# Designing a minibinder against a Streptomyces kinase

The target was a serine/threonine-protein kinase from Streptomyces, or possibly one domain of it.

Target sequence: MDELGPDDAREIAGYRLRARLGEGGMGVVYLSHTRGGQPVALKVVRREYAQDQEFRRRFTQEVDAARRVHGAYTAPVLDSFTDGPEPWLAVSYVPGPSLSSAVTRHGALPVPTVLQLLGGIAEALQTIHAAGVIHRDLKPSNVLLASDGPRVIDFGIARA

Starting binder sequence: SEESEKALELLFRIVDLAASAVDFDDNLDEDSEEELEEAIEELKKLGISAKNIESVLKDKFGDPVLEVIRRMN

Every structure here was predicted, and every binding outcome was inferred from those predictions rather than measured.

## 1. F12G

The first variant carried F12G in the binder's first helix, where Phe12 rested against target residues Leu99, Ile121, Leu138, Lys139, Pro140 and Val143. The mutation was expected to reduce affinity and was dropped. With Gly12, the binder could not be placed reliably on the target. Losing the ring probably emptied a largely hydrophobic pocket, and glycine may also have loosened the helix.

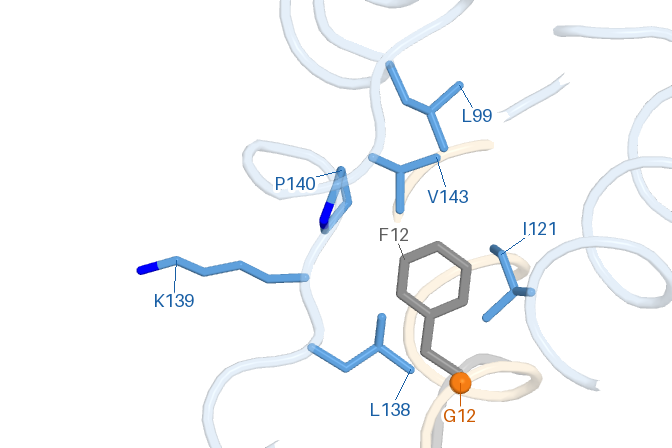
F12G is shown among target residues including Leu99, Ile121 and Leu138, with the old side chain gray, the new residue orange and the target blue. Throughout, dashed lines are the polar contacts of just the one model drawn; the discussion ignores those that don't recur across predictions.

## 2. S20Q and V56W

S20Q changed a first-helix serine that grazed target His129, while V56W changed a third-helix valine lying against target Leu115 and Leu118. Predicted affinity was reduced, so the parent sequence stayed as it was. No dependable binding arrangement emerged. Tryptophan may have been too bulky for the valine's space, although its effect could not be separated from that of Gln20.

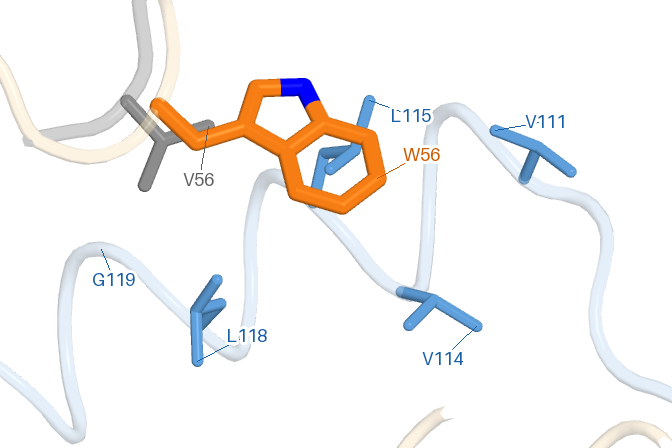
V56W is overlaid on the parent's pose, near target Val111, Leu115 and Leu118.

## 3. E9M and V22N

E9M replaced a first-helix glutamate that only brushed target Pro140, and V22N replaced a loop valine with no lasting target contact. Together they were expected to enhance affinity, and both entered the parent sequence. Met9 settled against target Pro140, while Asn22 remained unengaged. A flexible, nonpolar methionine plausibly suited the proline ring better than a carboxylate did, but neither mutation was tested alone.

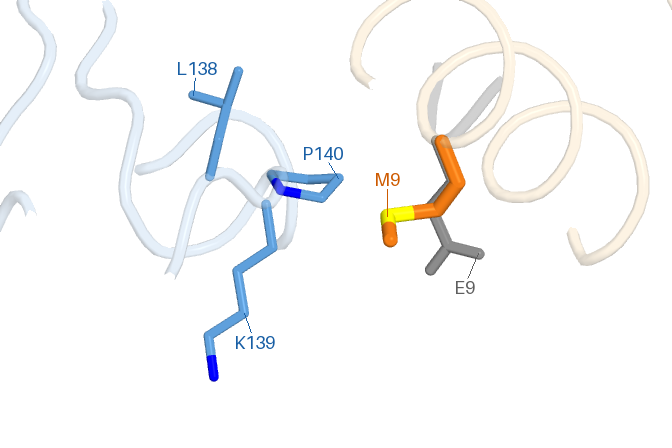
E9M is shown beside target Leu138, Lys139 and Pro140.

## 4. F12L

Binder Phe12, now touching target Leu118, Ile121, Leu138, Lys139, Pro140 and Val143, became leucine. This was expected to leave affinity about unchanged, and phenylalanine was retained. Leu12 no longer reached target Leu118 or Val143 but held the remaining contacts. Compared with glycine, it suggested that the pocket needed hydrophobic bulk, though not necessarily an aromatic ring.

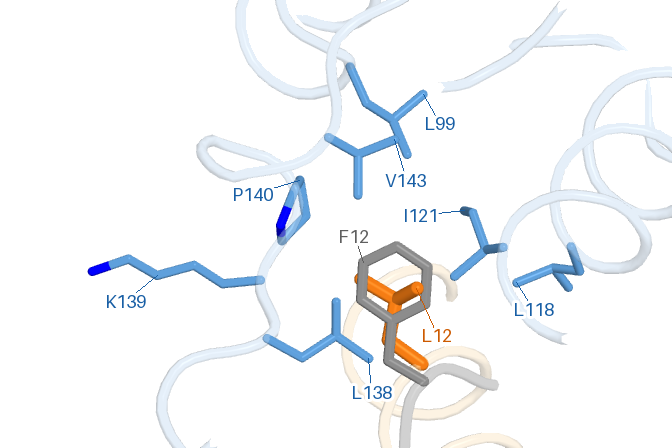
F12L is shown among target residues including Leu118, Ile121, Leu138 and Val143.

## 5. E67N

E67N removed a negative charge from the binder's fourth helix, where Glu67 had no persistent partner on the target. Little change in affinity was predicted, and the mutation was not kept. Asn67 also stayed clear of the target, so the position was probably too remote for this substitution to matter.

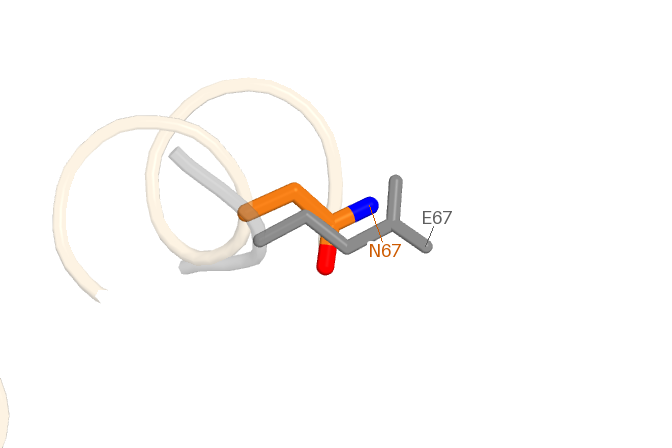
E67N is shown with no target residue near enough to draw.

## 6. D23Q and K60S

D23Q and K60S altered two binder loop residues. Asp23 lay against target His129 and hydrogen-bonded to it, while Lys60 ran along target Gly119, Ala122, Glu123 and Gln126, with a hydrogen bond from its backbone to Gln126. The pair was expected to reduce affinity and was discarded.

Gln23 preserved the His129 contacts, and both it and binder Ala19 gained hydrogen bonds to that target histidine. Ser60 kept the backbone bond but lost the lysine's packing. That loss may have outweighed the new bonds, though the variant isolated neither mutation.

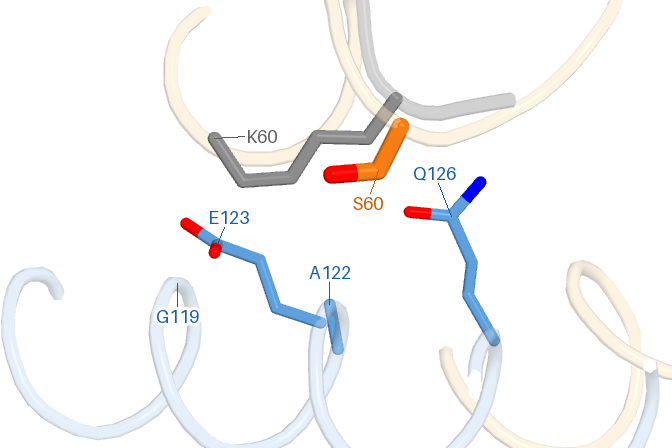
K60S is shown beside target Gly119, Ala122, Glu123 and Gln126.

## 7. S4T

Near the start of the binder's first helix, S4T added a methyl group to a serine that contacted target Ala108. Enhanced affinity was predicted, and the mutation was carried forward. Thr4 leaned on target Val103 and Leu109 instead. Its methyl group probably offered these aliphatic residues more nonpolar surface while the side chain stayed small.

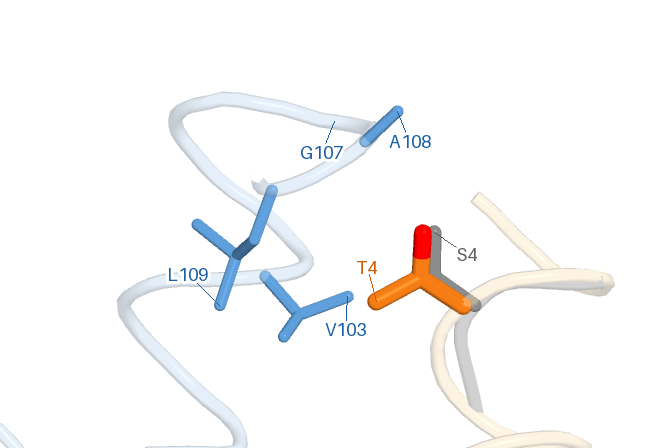
S4T is shown near target Val103, Gly107, Ala108 and Leu109.

## 8. D16Q

D16Q replaced a first-helix aspartate that made only glancing contact with target Leu125, His129 and His135. This variant was expected to enhance affinity and became the parent sequence. Gln16 hydrogen-bonded to the backbone of target His135 and touched target Leu138, while binder Ser1 gained a bond between its backbone and that of target Val103. The longer, neutral amide likely reached a partner that aspartate could not, and avoided placing a charge near leucines.

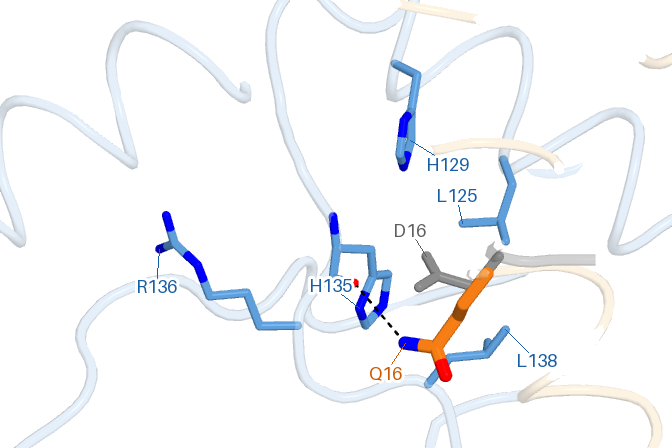
D16Q is shown with target Leu125, His129, His135 and Leu138.

## 9. L8V

L8V shortened a first-helix leucine that sat against target Leu99 and Pro140. A large reduction in affinity was expected, so Leu8 stayed. Val8 touched the same residues and binder Thr4 picked up target Ala108, but binder Met9 lost target Lys139 and binder Phe12 lost target Leu118. Valine, being shorter, beta-branched and less favorable in helices, may have shifted how the whole helix was seated.

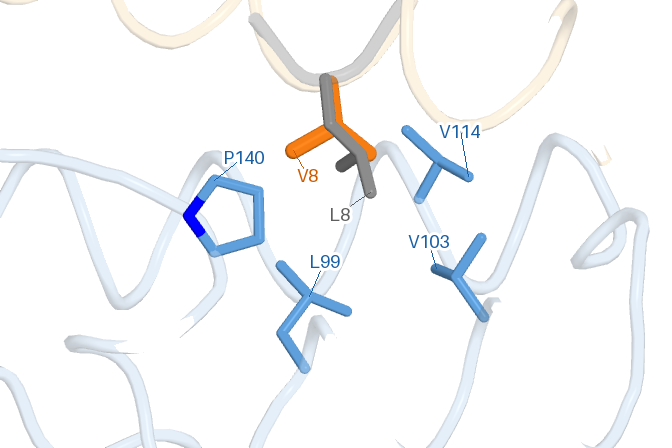
L8V is shown near target Leu99, Val103, Val114 and Pro140.

## 10. D23N

D23N neutralized the binder loop aspartate that touched and hydrogen-bonded to target His129. Predicted affinity held roughly steady, and the parent sequence kept Asp23. Asn23 still rested on the histidine, with its hydrogen bond now directed to that residue's backbone. The negative charge therefore seemed dispensable.

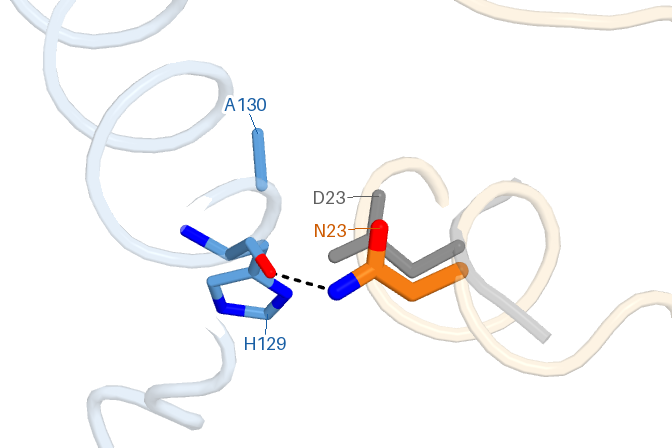
D23N is shown beside target His129 and Ala130.

## 11. N52V

In the binder's third helix, N52V replaced an asparagine that lay against target Leu115. The mutation was expected to reduce affinity sharply and was rejected. Val52 still met Leu115, and binder Thr4 gained target Ala108. However, binder Ser1, Ile48 and Lys60 lost, respectively, the backbone bond to target Val103 and the packing against target Val111 and Gln126. The local contact did not explain so large an effect; branching close to the backbone may have disturbed the helix or its placement.

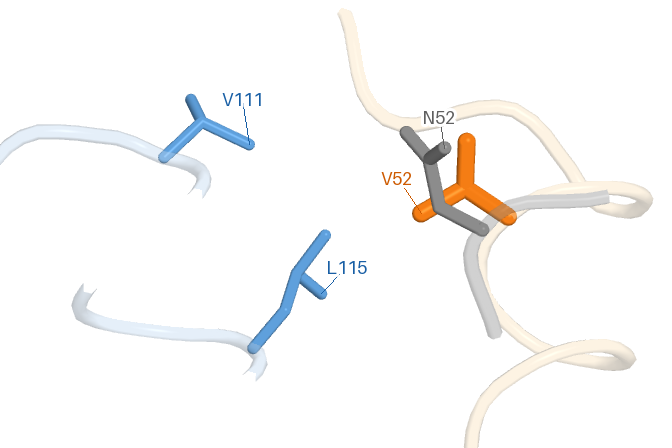
N52V is shown near target Val111 and Leu115.

## 12. F61Y

F61Y added a hydroxyl to a binder loop phenylalanine that covered target Ala122 and Gln126. The prediction was for reduced affinity, and Phe61 remained. Tyr61 kept both contacts and hydrogen-bonded to the backbone of Ala122, while binder Asp23 lost its packing against target His129. The new bond perhaps failed to repay the cost of stripping water from the hydroxyl and making room for it.

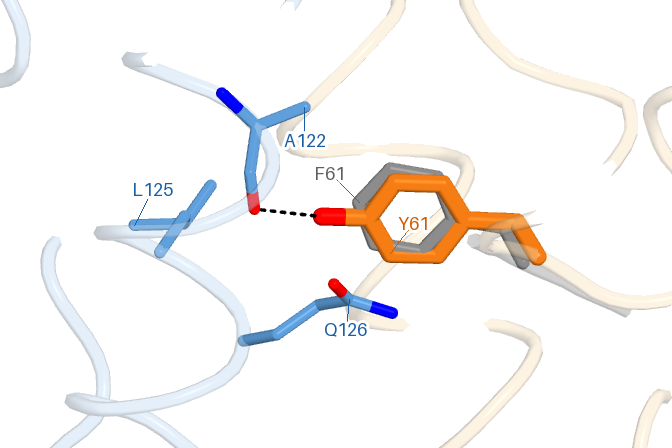
F61Y is shown with target Ala122, Leu125 and Gln126.

## 13. A19V

A19V enlarged a first-helix alanine in contact with target His129. It was expected to enhance affinity and joined the parent sequence. Val19 reached target Leu125 as well as His129, although binder Ser1 and Lys60 no longer lay against target Ala108 and Gln126, respectively. The extra methyl groups probably filled spare room and extended the hydrophobic interface, enough to offset those losses.

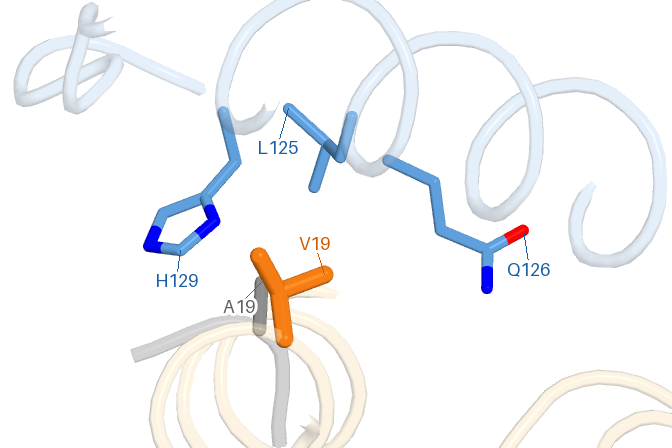
A19V is shown beside target Leu125, Gln126 and His129.

## 14. E5L and N52Q

E5L replaced a first-helix glutamate that skimmed target Ser100 and Val103, and N52Q lengthened the binder asparagine next to target Leu115. No appreciable change in affinity was expected, and neither mutation was adopted. Leu5 nestled against target Ser100, Val103 and Pro140, Gln52 stayed on Leu115, and binder Ser1 regained target Ala108. Either the added contacts were worth little or the two mutations offset each other.

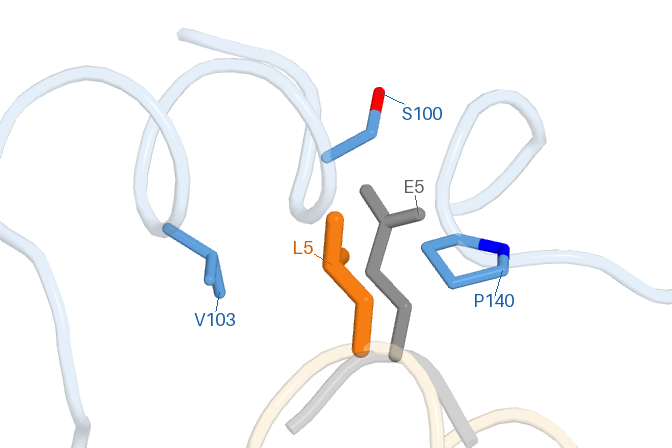
E5L is shown near target Ser100, Val103 and Pro140.

## 15. V15A

V15A trimmed a first-helix valine seated among target Leu118, Ala122 and Leu125. This was expected to reduce affinity greatly, and Val15 was preserved. Ala15 only grazed the two leucines. Binder Leu57 gained contact with target Leu118, but binder Phe12 lost it, and binder Lys60 lost target Ala122. The smaller side chain probably left a central cavity that its neighbors could not fill.

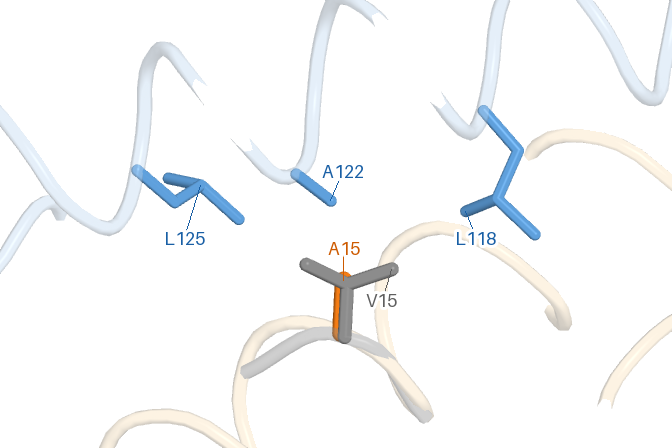
V15A is shown among target Leu118, Ala122 and Leu125.

## 16. F12P

F12P put proline in place of the binder phenylalanine that contacted target Leu118, Ile121, Leu138, Lys139, Pro140 and Val143. Computed affinity was strongly reduced, and the parent sequence stood. Pro12 touched target Leu99, Leu138, Lys139 and Pro140 but missed the rest of the pocket, and the contacts of binder Ser1, Thr4, Leu8 and Met9 changed. Proline is small and lacks a backbone amide hydrogen, so it likely both underfilled the pocket and distorted the helix.

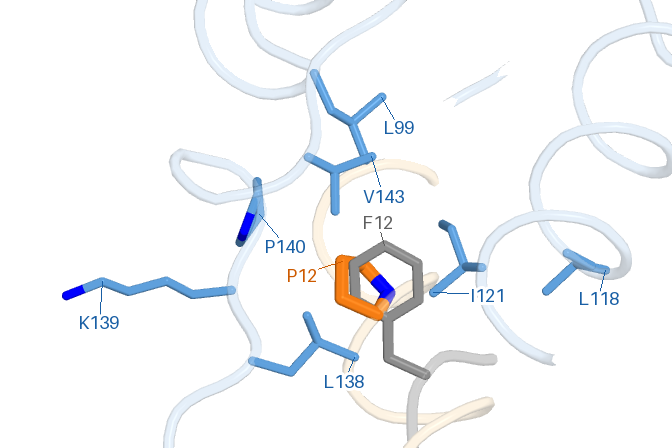
F12P is shown among target residues including Leu99, Leu118, Ile121 and Val143.

## What the predictions favor

The best design combined S4T, E9M, D16Q, A19V and V22N. Its interface was predicted with confidence, and together these mutations were expected to enhance affinity greatly over the starting binder.

Final binder sequence: SEETEKALMLLFRIVQLAVSANDFDDNLDEDSEEELEEAIEELKKLGISAKNIESVLKDKFGDPVLEVIRRMN

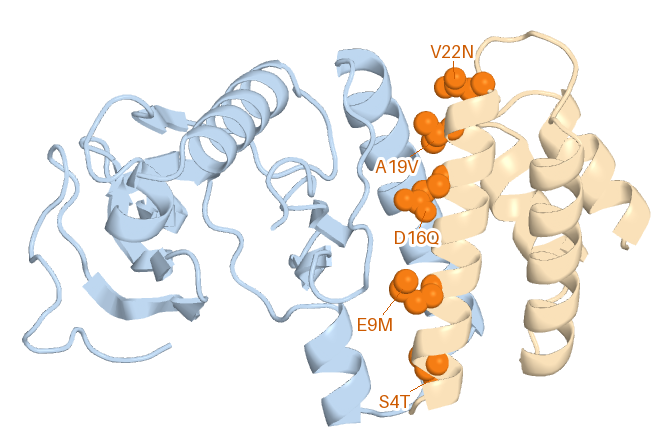
The final complex is shown with the target pale blue, the binder pale orange and the side chains that differ from the start as orange spheres.

The predictions favored a well-filled hydrophobic face on the binder's first helix. Leu8 covered target Leu99 and Pro140, phenylalanine or leucine at position 12 occupied the pocket around target Ile121 and Leu138, and Val15 met target Leu118, Ala122 and Leu125. Around that core, they preferred a small threonine at binder position 4, a glutamine at 16 that reached the backbone of target His135, and valine over alanine at 19. Binder Met9 lay against target Lys139 and Pro140, but its support came only in combination with Asn22.

A second binder surface, formed by Ile48, Asn52, Val56, Lys60 and Phe61, followed the target from Val111 to Gln126. Here the predictions favored asparagine over valine at binder position 52 and phenylalanine over tyrosine at 61. Paired mutations argued more tentatively for a compact side chain at 56 and a long one at 60. Binder positions 23 and 67 tolerated losing their charge.

The changes to avoid, by these predictions, were shrinking binder Leu8 or Val15, placing glycine or proline at 12, and introducing valine at 52. Extra contacts or hydrogen bonds did not by themselves ensure higher expected affinity, which appeared to depend more on a closely fitted hydrophobic core.